# Recognition of RnfH by an antibody Fv

The target is protein RnfH from Neisseria gonorrhoeae: MLEIEIVYGLPDRQVLKTMQLAEGTTVRTAALQSGLDGIFENLNLHSAPLGIFGKAVKDDTPLRDGDRIEVYRPLLIDPKEARRKRVQNQEE

The starting binder is an antibody Fv: VH: QVQLVQSGAEVKKPGASVKVSCKASGYRFTDALMHWVRQAPGQGLEWMGRINPYDGVPKYAPRLQDRVTMTRDTSTSTVYMELSSLRSEDTAVYYCARQLFGGGPGAPPGFYWGQGTTVTVSS VL: DVVMTQSPLSLPVTLGQPASISCKSSQSFPDDRNNYLLNWFQQRPGQSPRRLIYKASNRASGVPDRFSGSGSGTDFTLKISRVEAEDVGVYYCMQNPMHSSTFGQGTRLEIK

Numbering is sequential along each chain. Binder residues are marked heavy-chain or light-chain, and unmarked residues belong to the target. All structures and binding effects described here are computed predictions, not measurements.

The site spans several target strands and neighbouring loops. The heavy chain lies along the strand carrying Arg13 to Lys17 and forms salt bridges with Glu3 and Glu5. The light chain covers Glu3 to Glu5 and the loops around Phe53 and Asp65. Each candidate is made from the best design so far, and its substitutions carry forward only where stated.

## The heavy-chain CDR3 loop

The first candidate changes heavy-chain glycine 102 to histidine. The glycine only grazes Gln14 and the stretch from Gln88 to Glu91. This variant is predicted to engage the target about as strongly as the starting design. The histidine rests against Gln14 and Glu91, and its backbone hydrogen-bonds to Gln14, but losses elsewhere, including a light-chain salt bridge to Glu91, may offset these contacts.

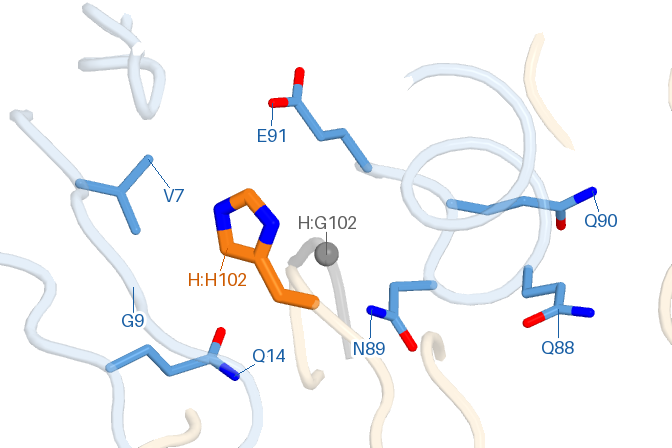
Heavy-chain glycine 102 to histidine, with the old residue in gray, the new in orange, and target residues including Gln14 and Glu91 in blue. The close-ups each come from a single predicted structure, whose polar contacts are dashed; the description keeps to bonds found in a majority of the models.

Changing heavy-chain glycine 103 to valine replaces a residue in faint contact with Gln88. This binder is predicted to bind more strongly, and the substitution is carried forward. The pose shifts, and the valine settles against Val7 and Tyr72. A small branched side chain probably helps by covering nonpolar surface that glycine cannot, and it may also stiffen the loop.

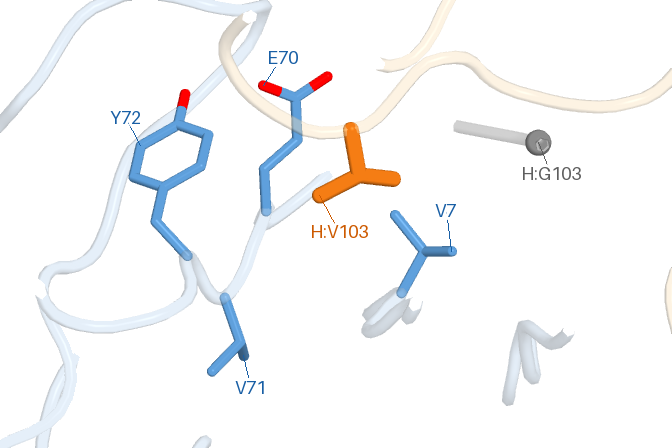
Heavy-chain glycine 103 to valine beside Val7 and Tyr72, with the old binder overlaid on the new pose.

## The first target strand and nearby loops

Light-chain methionine 98 to lysine alters a CDR3 side chain lying across Glu3, Ile4, Glu5 and Gly66. The predicted outcome, against the best design so far, is a loss. The lysine leaves that patch and merely brushes Asp65. Despite the nearby acids, the position appears to need nonpolar packing more than positive charge.

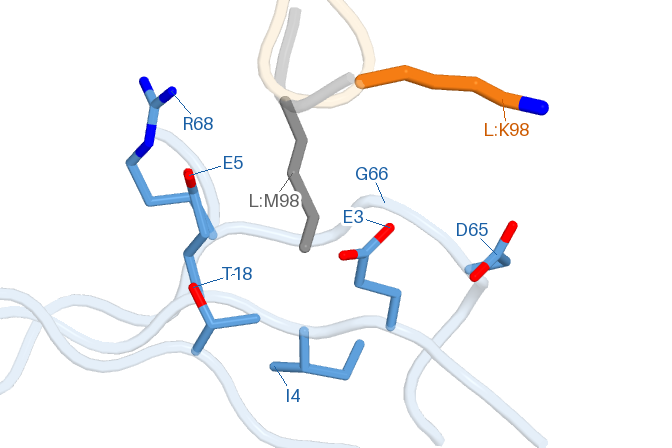
Light-chain methionine 98 to lysine, with Glu3, Ile4, Glu5, Asp65 and Gly66.

The next candidate combines heavy-chain valine 103 to leucine with heavy-chain glycine 104 to methionine. The valine contacts Val7 and Tyr72, while the glycine hardly reaches Tyr72. The pair is predicted to weaken the interaction. The leucine keeps Val7 but trades Tyr72 for Tyr8, Gly9 and Glu70, and the methionine meets Arg73. The added bulk may seat the loop less well, though neither substitution is tested alone.

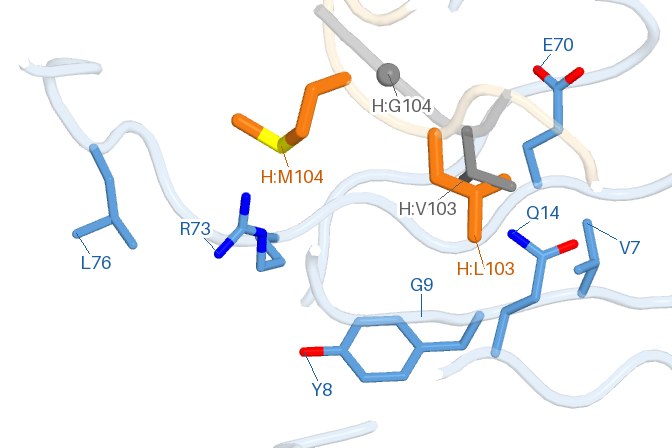
Heavy-chain valine 103 to leucine and glycine 104 to methionine, with Val7, Tyr8, Glu70 and Arg73.

Light-chain aspartate 31 to glutamate lengthens a CDR1 residue at the fringe of Arg64. The variant is expected to engage the target about as strongly as the best design so far. The glutamate finds no lasting contact, so the extra length seems to offer nothing.

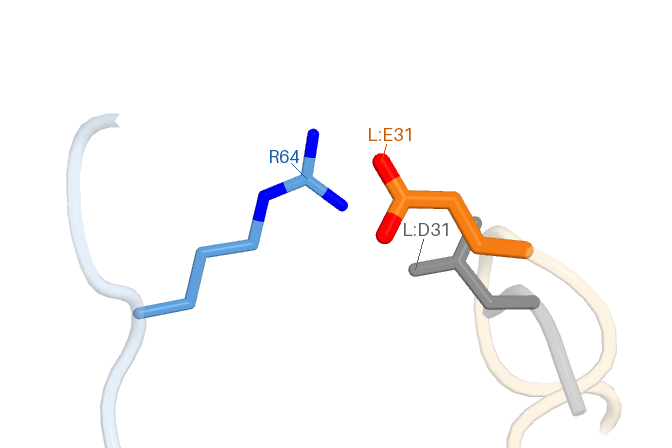
Light-chain aspartate 31 to glutamate, with Arg64.

## Heavy-chain CDR1 and the light-chain loops

Heavy-chain aspartate 31 to glycine comes with light-chain methionine 98 to isoleucine. The aspartate lies against Arg13 and Gln14 and hydrogen-bonds to the Gln14 backbone, while the methionine covers Glu3 to Glu5 and Gly66. Predicted binding is weaker. The isoleucine covers the same patch, but the glycine retains only a trace of contact with Gln14. Removing the aspartate is the likelier cause, although it is not isolated.

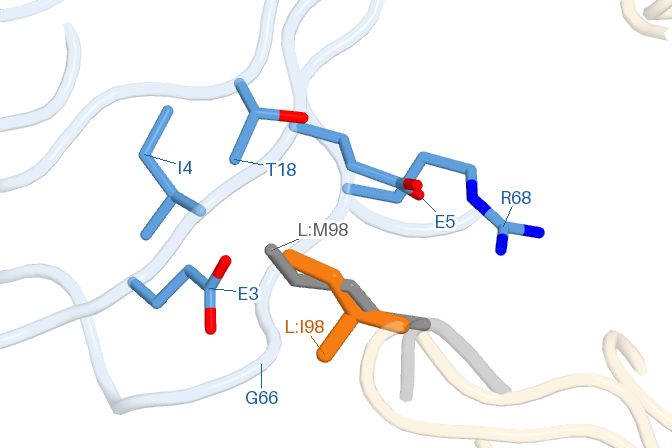
Light-chain methionine 98 to isoleucine, with Glu3, Ile4, Glu5 and Gly66.

Another candidate changes heavy-chain aspartate 31 to asparagine, beside Arg13 and Gln14, and light-chain histidine 99 to lysine, beside Glu3. The computed outcome is a loss. The asparagine preserves the aspartate's contacts and adds a hydrogen bond to the Asp12 backbone, whereas the lysine only skims Glu3 and Asp65. Either the missing negative charge near Arg13 or the looser light-chain packing could be responsible.

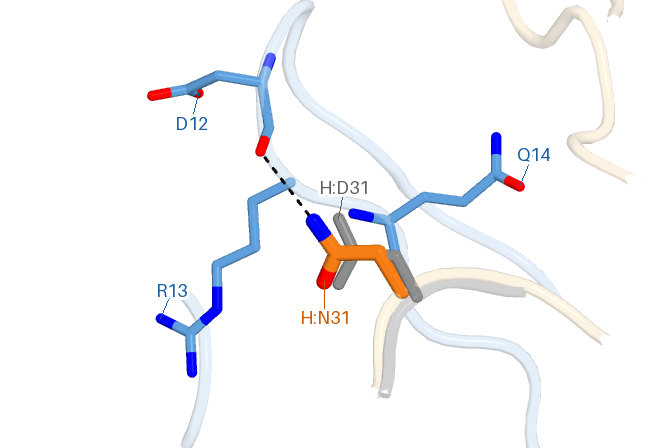
Heavy-chain aspartate 31 to asparagine, with Asp12, Arg13 and Gln14.

Heavy-chain arginine 28 to glutamine is paired with heavy-chain leucine 100 to histidine. The arginine sits against the similarly charged Arg13, and the leucine against Gln14. Together they leave the predicted interaction essentially unchanged. The glutamine withdraws from Arg13, and the histidine hydrogen-bonds to Gln14. Any benefit may be cancelled as heavy-chain Phe101 loses its hydrogen bond to Gln14 and heavy-chain Val103 leaves Tyr72.

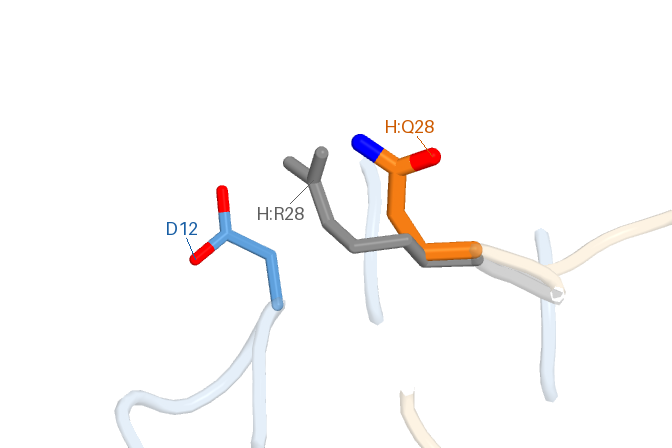
Heavy-chain arginine 28 to glutamine near Asp12, with the old binder overlaid on the new pose.

Light-chain methionine 98 to leucine returns to the patch formed by Glu3, Ile4, Glu5 and Gly66. This variant is modelled to engage the target about as strongly as the best design so far. The leucine touches the same residues, which suggests that another nonpolar side chain of similar size can do the methionine's job.

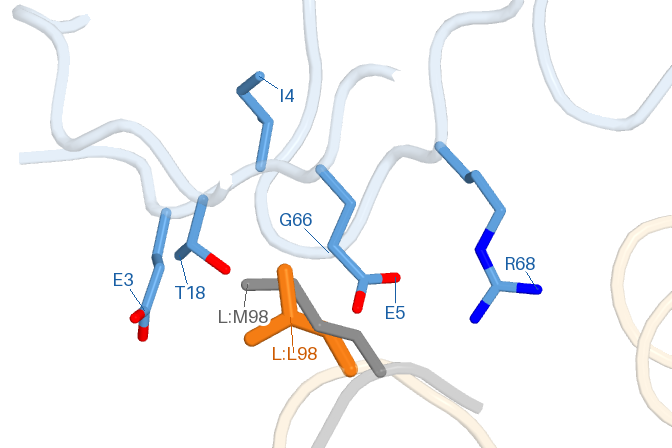
Light-chain methionine 98 to leucine, with Glu3, Ile4, Glu5 and Gly66.

Heavy-chain arginine 28 to histidine accompanies light-chain histidine 99 to lysine, replacing residues that touch Arg13 and Glu3 respectively. Predicted binding is about equal. Both contacts survive, and this time the lysine forms a salt bridge with Asp65. Since this lysine can be tolerated, the earlier loss may owe more to heavy-chain Asn31, although the lysine sits differently in the two models.

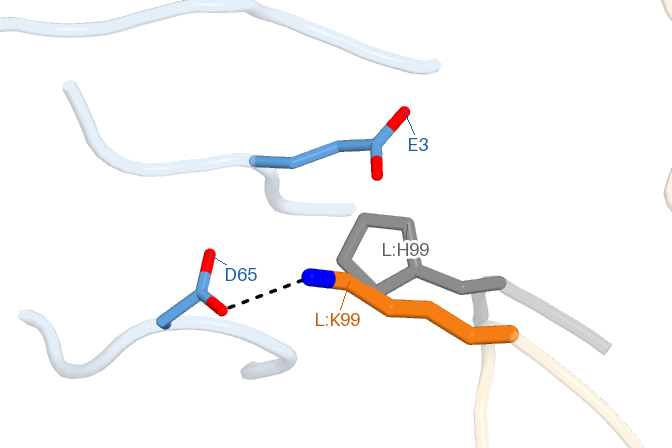
Light-chain histidine 99 to lysine, with Glu3 and Asp65.

Heavy-chain aspartate 31 to lysine reverses the charge beside Arg13 and Gln14. With it comes light-chain arginine 33 to histidine, replacing a residue that contacts Phe53, pairs with Asp67 and lies near Arg64. The predicted result is a loss. The lysine moves to Asp12, with a backbone hydrogen bond to Gln14, and the histidine keeps only Phe53. Positive charge near Arg13 is plausibly unfavorable, but the lost Asp67 salt bridge may also contribute.

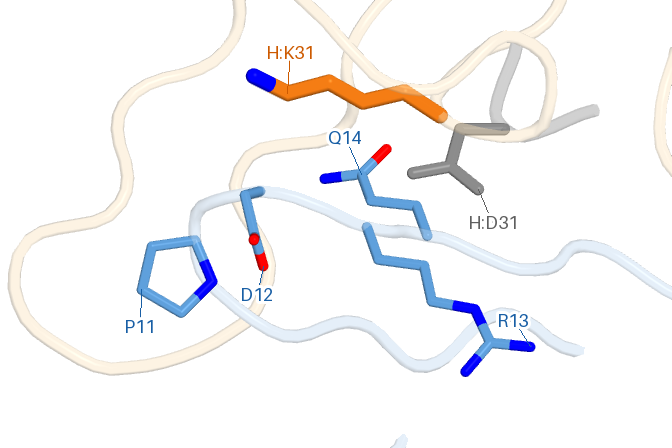
Heavy-chain aspartate 31 to lysine, with Asp12, Arg13 and Gln14.

## The strand around Leu16

Heavy-chain phenylalanine 101 to valine shrinks a CDR3 residue that contacts Leu16 and Arg68 and hydrogen-bonds through its backbone to Gln14. The substitution is predicted to strengthen the interaction and is carried forward. The pose shifts, yet the valine keeps the same partners, so the contacts alone do not explain the gain. A compact side chain may simply fit more comfortably here.

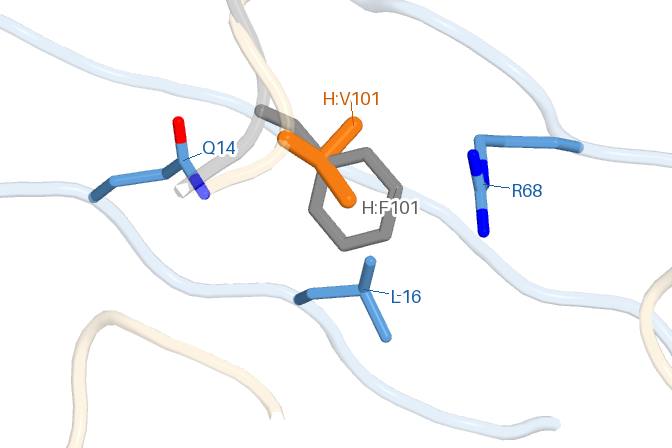
Heavy-chain phenylalanine 101 to valine, with Gln14, Leu16 and Arg68.

Heavy-chain tyrosine 54 to phenylalanine removes the hydroxyl from a CDR2 ring resting on Val15 and Lys17. The variant is predicted to engage the target about as strongly as the best design so far. The phenylalanine holds both contacts and also reaches Ile39, suggesting that the hydroxyl is dispensable.

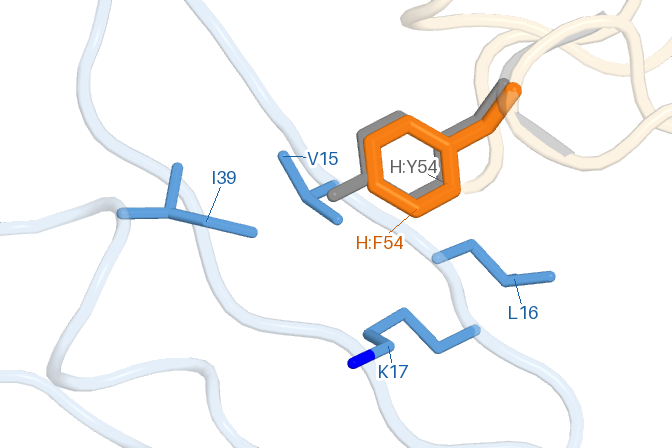
Heavy-chain tyrosine 54 to phenylalanine, with Val15, Lys17 and Ile39.

## The Phe53 loop and heavy-chain CDR2

Light-chain arginine 33 to phenylalanine replaces the side chain that touches Phe53 and bridges to Asp67 near Arg64. Computed binding stays about the same. The ring lies against Ile52, Phe53 and Lys55. Broader packing and relief of charge repulsion may balance the lost salt bridge.

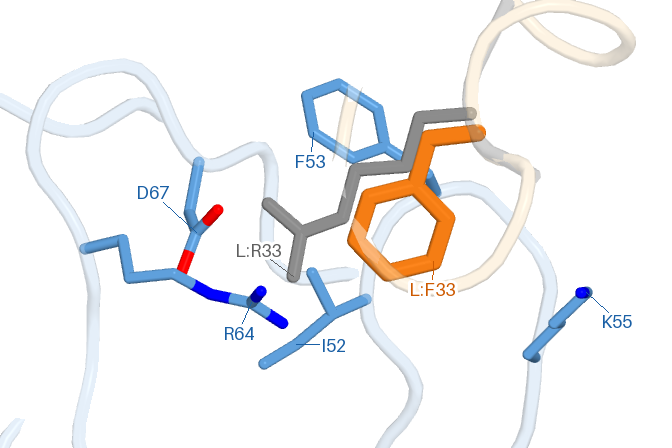
Light-chain arginine 33 to phenylalanine, with Ile52, Phe53, Lys55, Arg64 and Asp67.

Heavy-chain asparagine 52 to tyrosine is combined with light-chain arginine 33 to tyrosine. The asparagine hydrogen-bonds to the Leu16 backbone, and the arginine contacts Phe53 and Asp67. The predicted outcome is a large loss. Heavy-chain Tyr52 keeps the hydrogen bond and presses on Leu16, while light-chain Tyr33 meets Ile52, Phe53 and Arg64. The pose shifts, and heavy-chain Val101 loses Leu16. Because a ring is tolerated at light-chain position 33, crowding by heavy-chain Tyr52 is the likelier, though unproven, explanation.

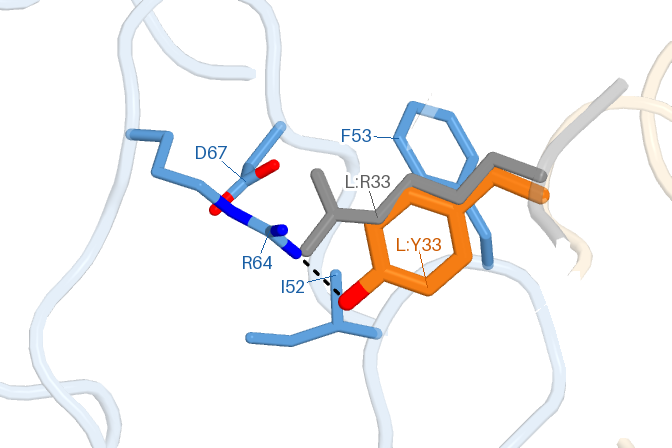
Light-chain arginine 33 to tyrosine, with Ile52, Phe53, Arg64 and Asp67.

Heavy-chain arginine 50 to histidine comes with light-chain methionine 98 to lysine. The arginine forms a salt bridge with Glu5 close to Arg68, and the methionine covers Glu3 to Glu5 and Gly66. The pair is expected to weaken the interaction. The histidine makes no stable contact, and the lysine scarcely reaches Gly66. This lysine is also unfavorable alone, so it may account for the result.

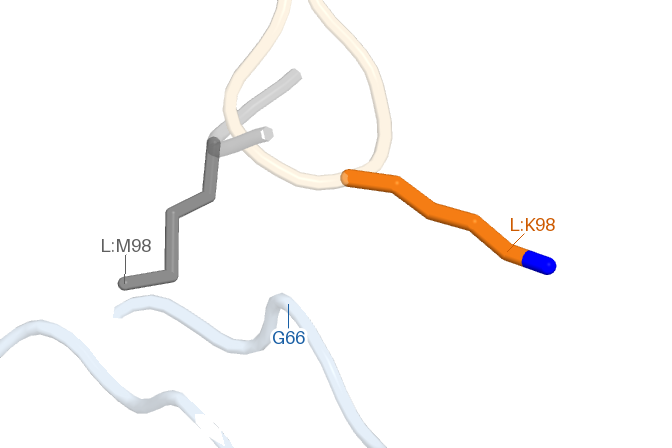
Light-chain methionine 98 to lysine near Gly66, with the old binder overlaid on the new pose.

Heavy-chain arginine 50 to lysine is paired with light-chain arginine 33 to asparagine. The heavy-chain arginine bridges to Glu5 near Arg68, and the light-chain arginine touches Phe53 and bridges to Asp67 near Arg64. The variant is predicted to engage the target slightly more strongly, and both substitutions are carried forward. The lysine only grazes Glu5, the asparagine keeps Phe53, and light-chain Asp31 gains a backbone hydrogen bond to Lys55. Less repulsion from the target's arginines may just outweigh the lost salt bridges.

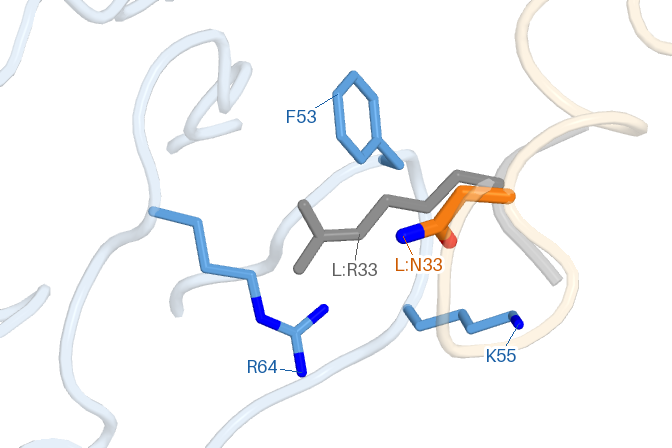
Light-chain arginine 33 to asparagine near Phe53, Lys55 and Arg64, with the old binder overlaid on the new pose.

Light-chain asparagine 33 to arginine reverses one of those substitutions, at a residue now touching only Phe53. This binder is predicted to bind about as strongly as the best design so far. The Asp67 salt bridge returns along with the proximity to Arg64, and the two may cancel. This hints that heavy-chain Lys50 contributes to the preceding gain, but that gain is too slight to assign firmly.

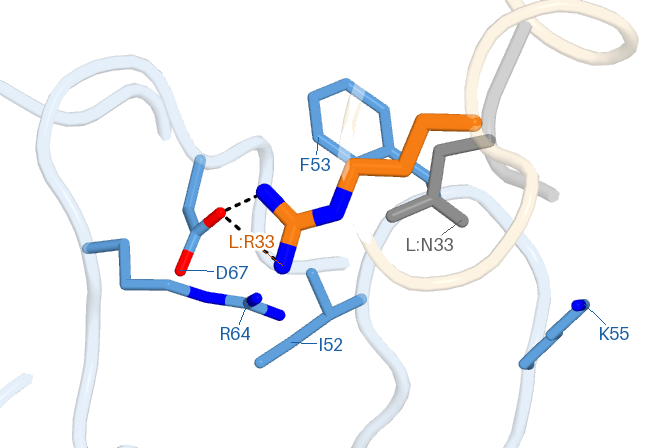
Light-chain asparagine 33 to arginine, with Phe53, Arg64 and Asp67.

Heavy-chain tyrosine 54 to phenylalanine recurs in the updated design, where the tyrosine still rests on Val15 and Lys17. The predicted outcome is a wash. The phenylalanine again keeps both partners and adds Ile39, a contact that appears to be worth little.

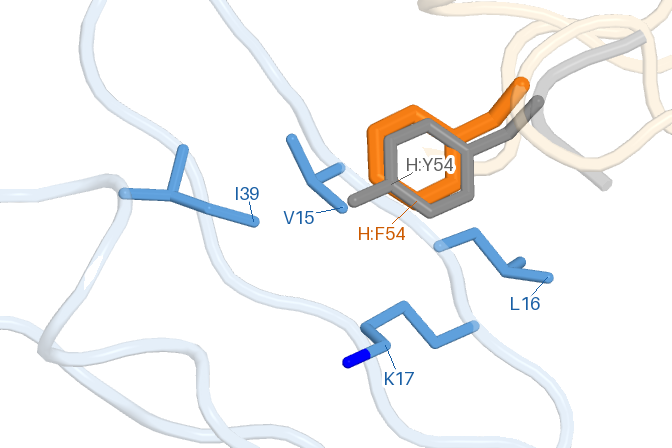
Heavy-chain tyrosine 54 to phenylalanine, with Val15, Leu16, Lys17 and Ile39.

## The whole interface

The best design overall carries heavy-chain Lys50, Val101 and Val103 with light-chain Asn33, and its predicted binding is far better than that of the start. Its sequence is: VH: QVQLVQSGAEVKKPGASVKVSCKASGYRFTDALMHWVRQAPGQGLEWMGKINPYDGVPKYAPRLQDRVTMTRDTSTSTVYMELSSLRSEDTAVYYCARQLVGVGPGAPPGFYWGQGTTVTVSS VL: DVVMTQSPLSLPVTLGQPASISCKSSQSFPDDNNNYLLNWFQQRPGQSPRRLIYKASNRASGVPDRFSGSGSGTDFTLKISRVEAEDVGVYYCMQNPMHSSTFGQGTRLEIK

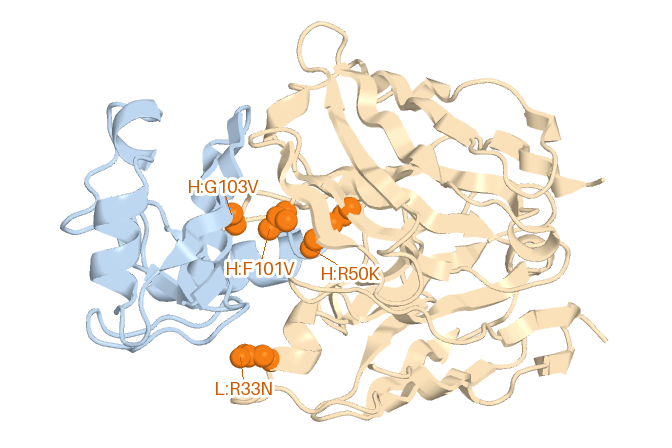
The final complex, with the target in pale blue, the binder in pale orange and the side chains that differ from the start as orange spheres.

The predictions chiefly favor compact nonpolar side chains in heavy-chain CDR3: valine at 101 against Leu16 and Arg68, and valine at 103 against Val7 and Tyr72. They also favor methionine or leucine at light-chain position 98, over Glu3 to Glu5. Heavy-chain Asp31 and Asn52, which hydrogen-bond to the target backbone, appear worth keeping, although the evidence comes only from paired substitutions. Either tyrosine or phenylalanine serves at heavy-chain position 54.

Light-chain position 33 accepts arginine, asparagine or phenylalanine against Phe53, with a slight predicted advantage for the combination of asparagine there and lysine at heavy-chain position 50 over the two original arginines. Light-chain Tyr36 and Leu37 also cover Phe53, but no candidate varies them.

The predictions disfavor lysine at light-chain position 98 and, less certainly, added bulk at heavy-chain position 52 or at heavy-chain positions 103 and 104 together. On this surface, side-chain fit seems a better guide to predicted binding than extra contacts or simple charge matching.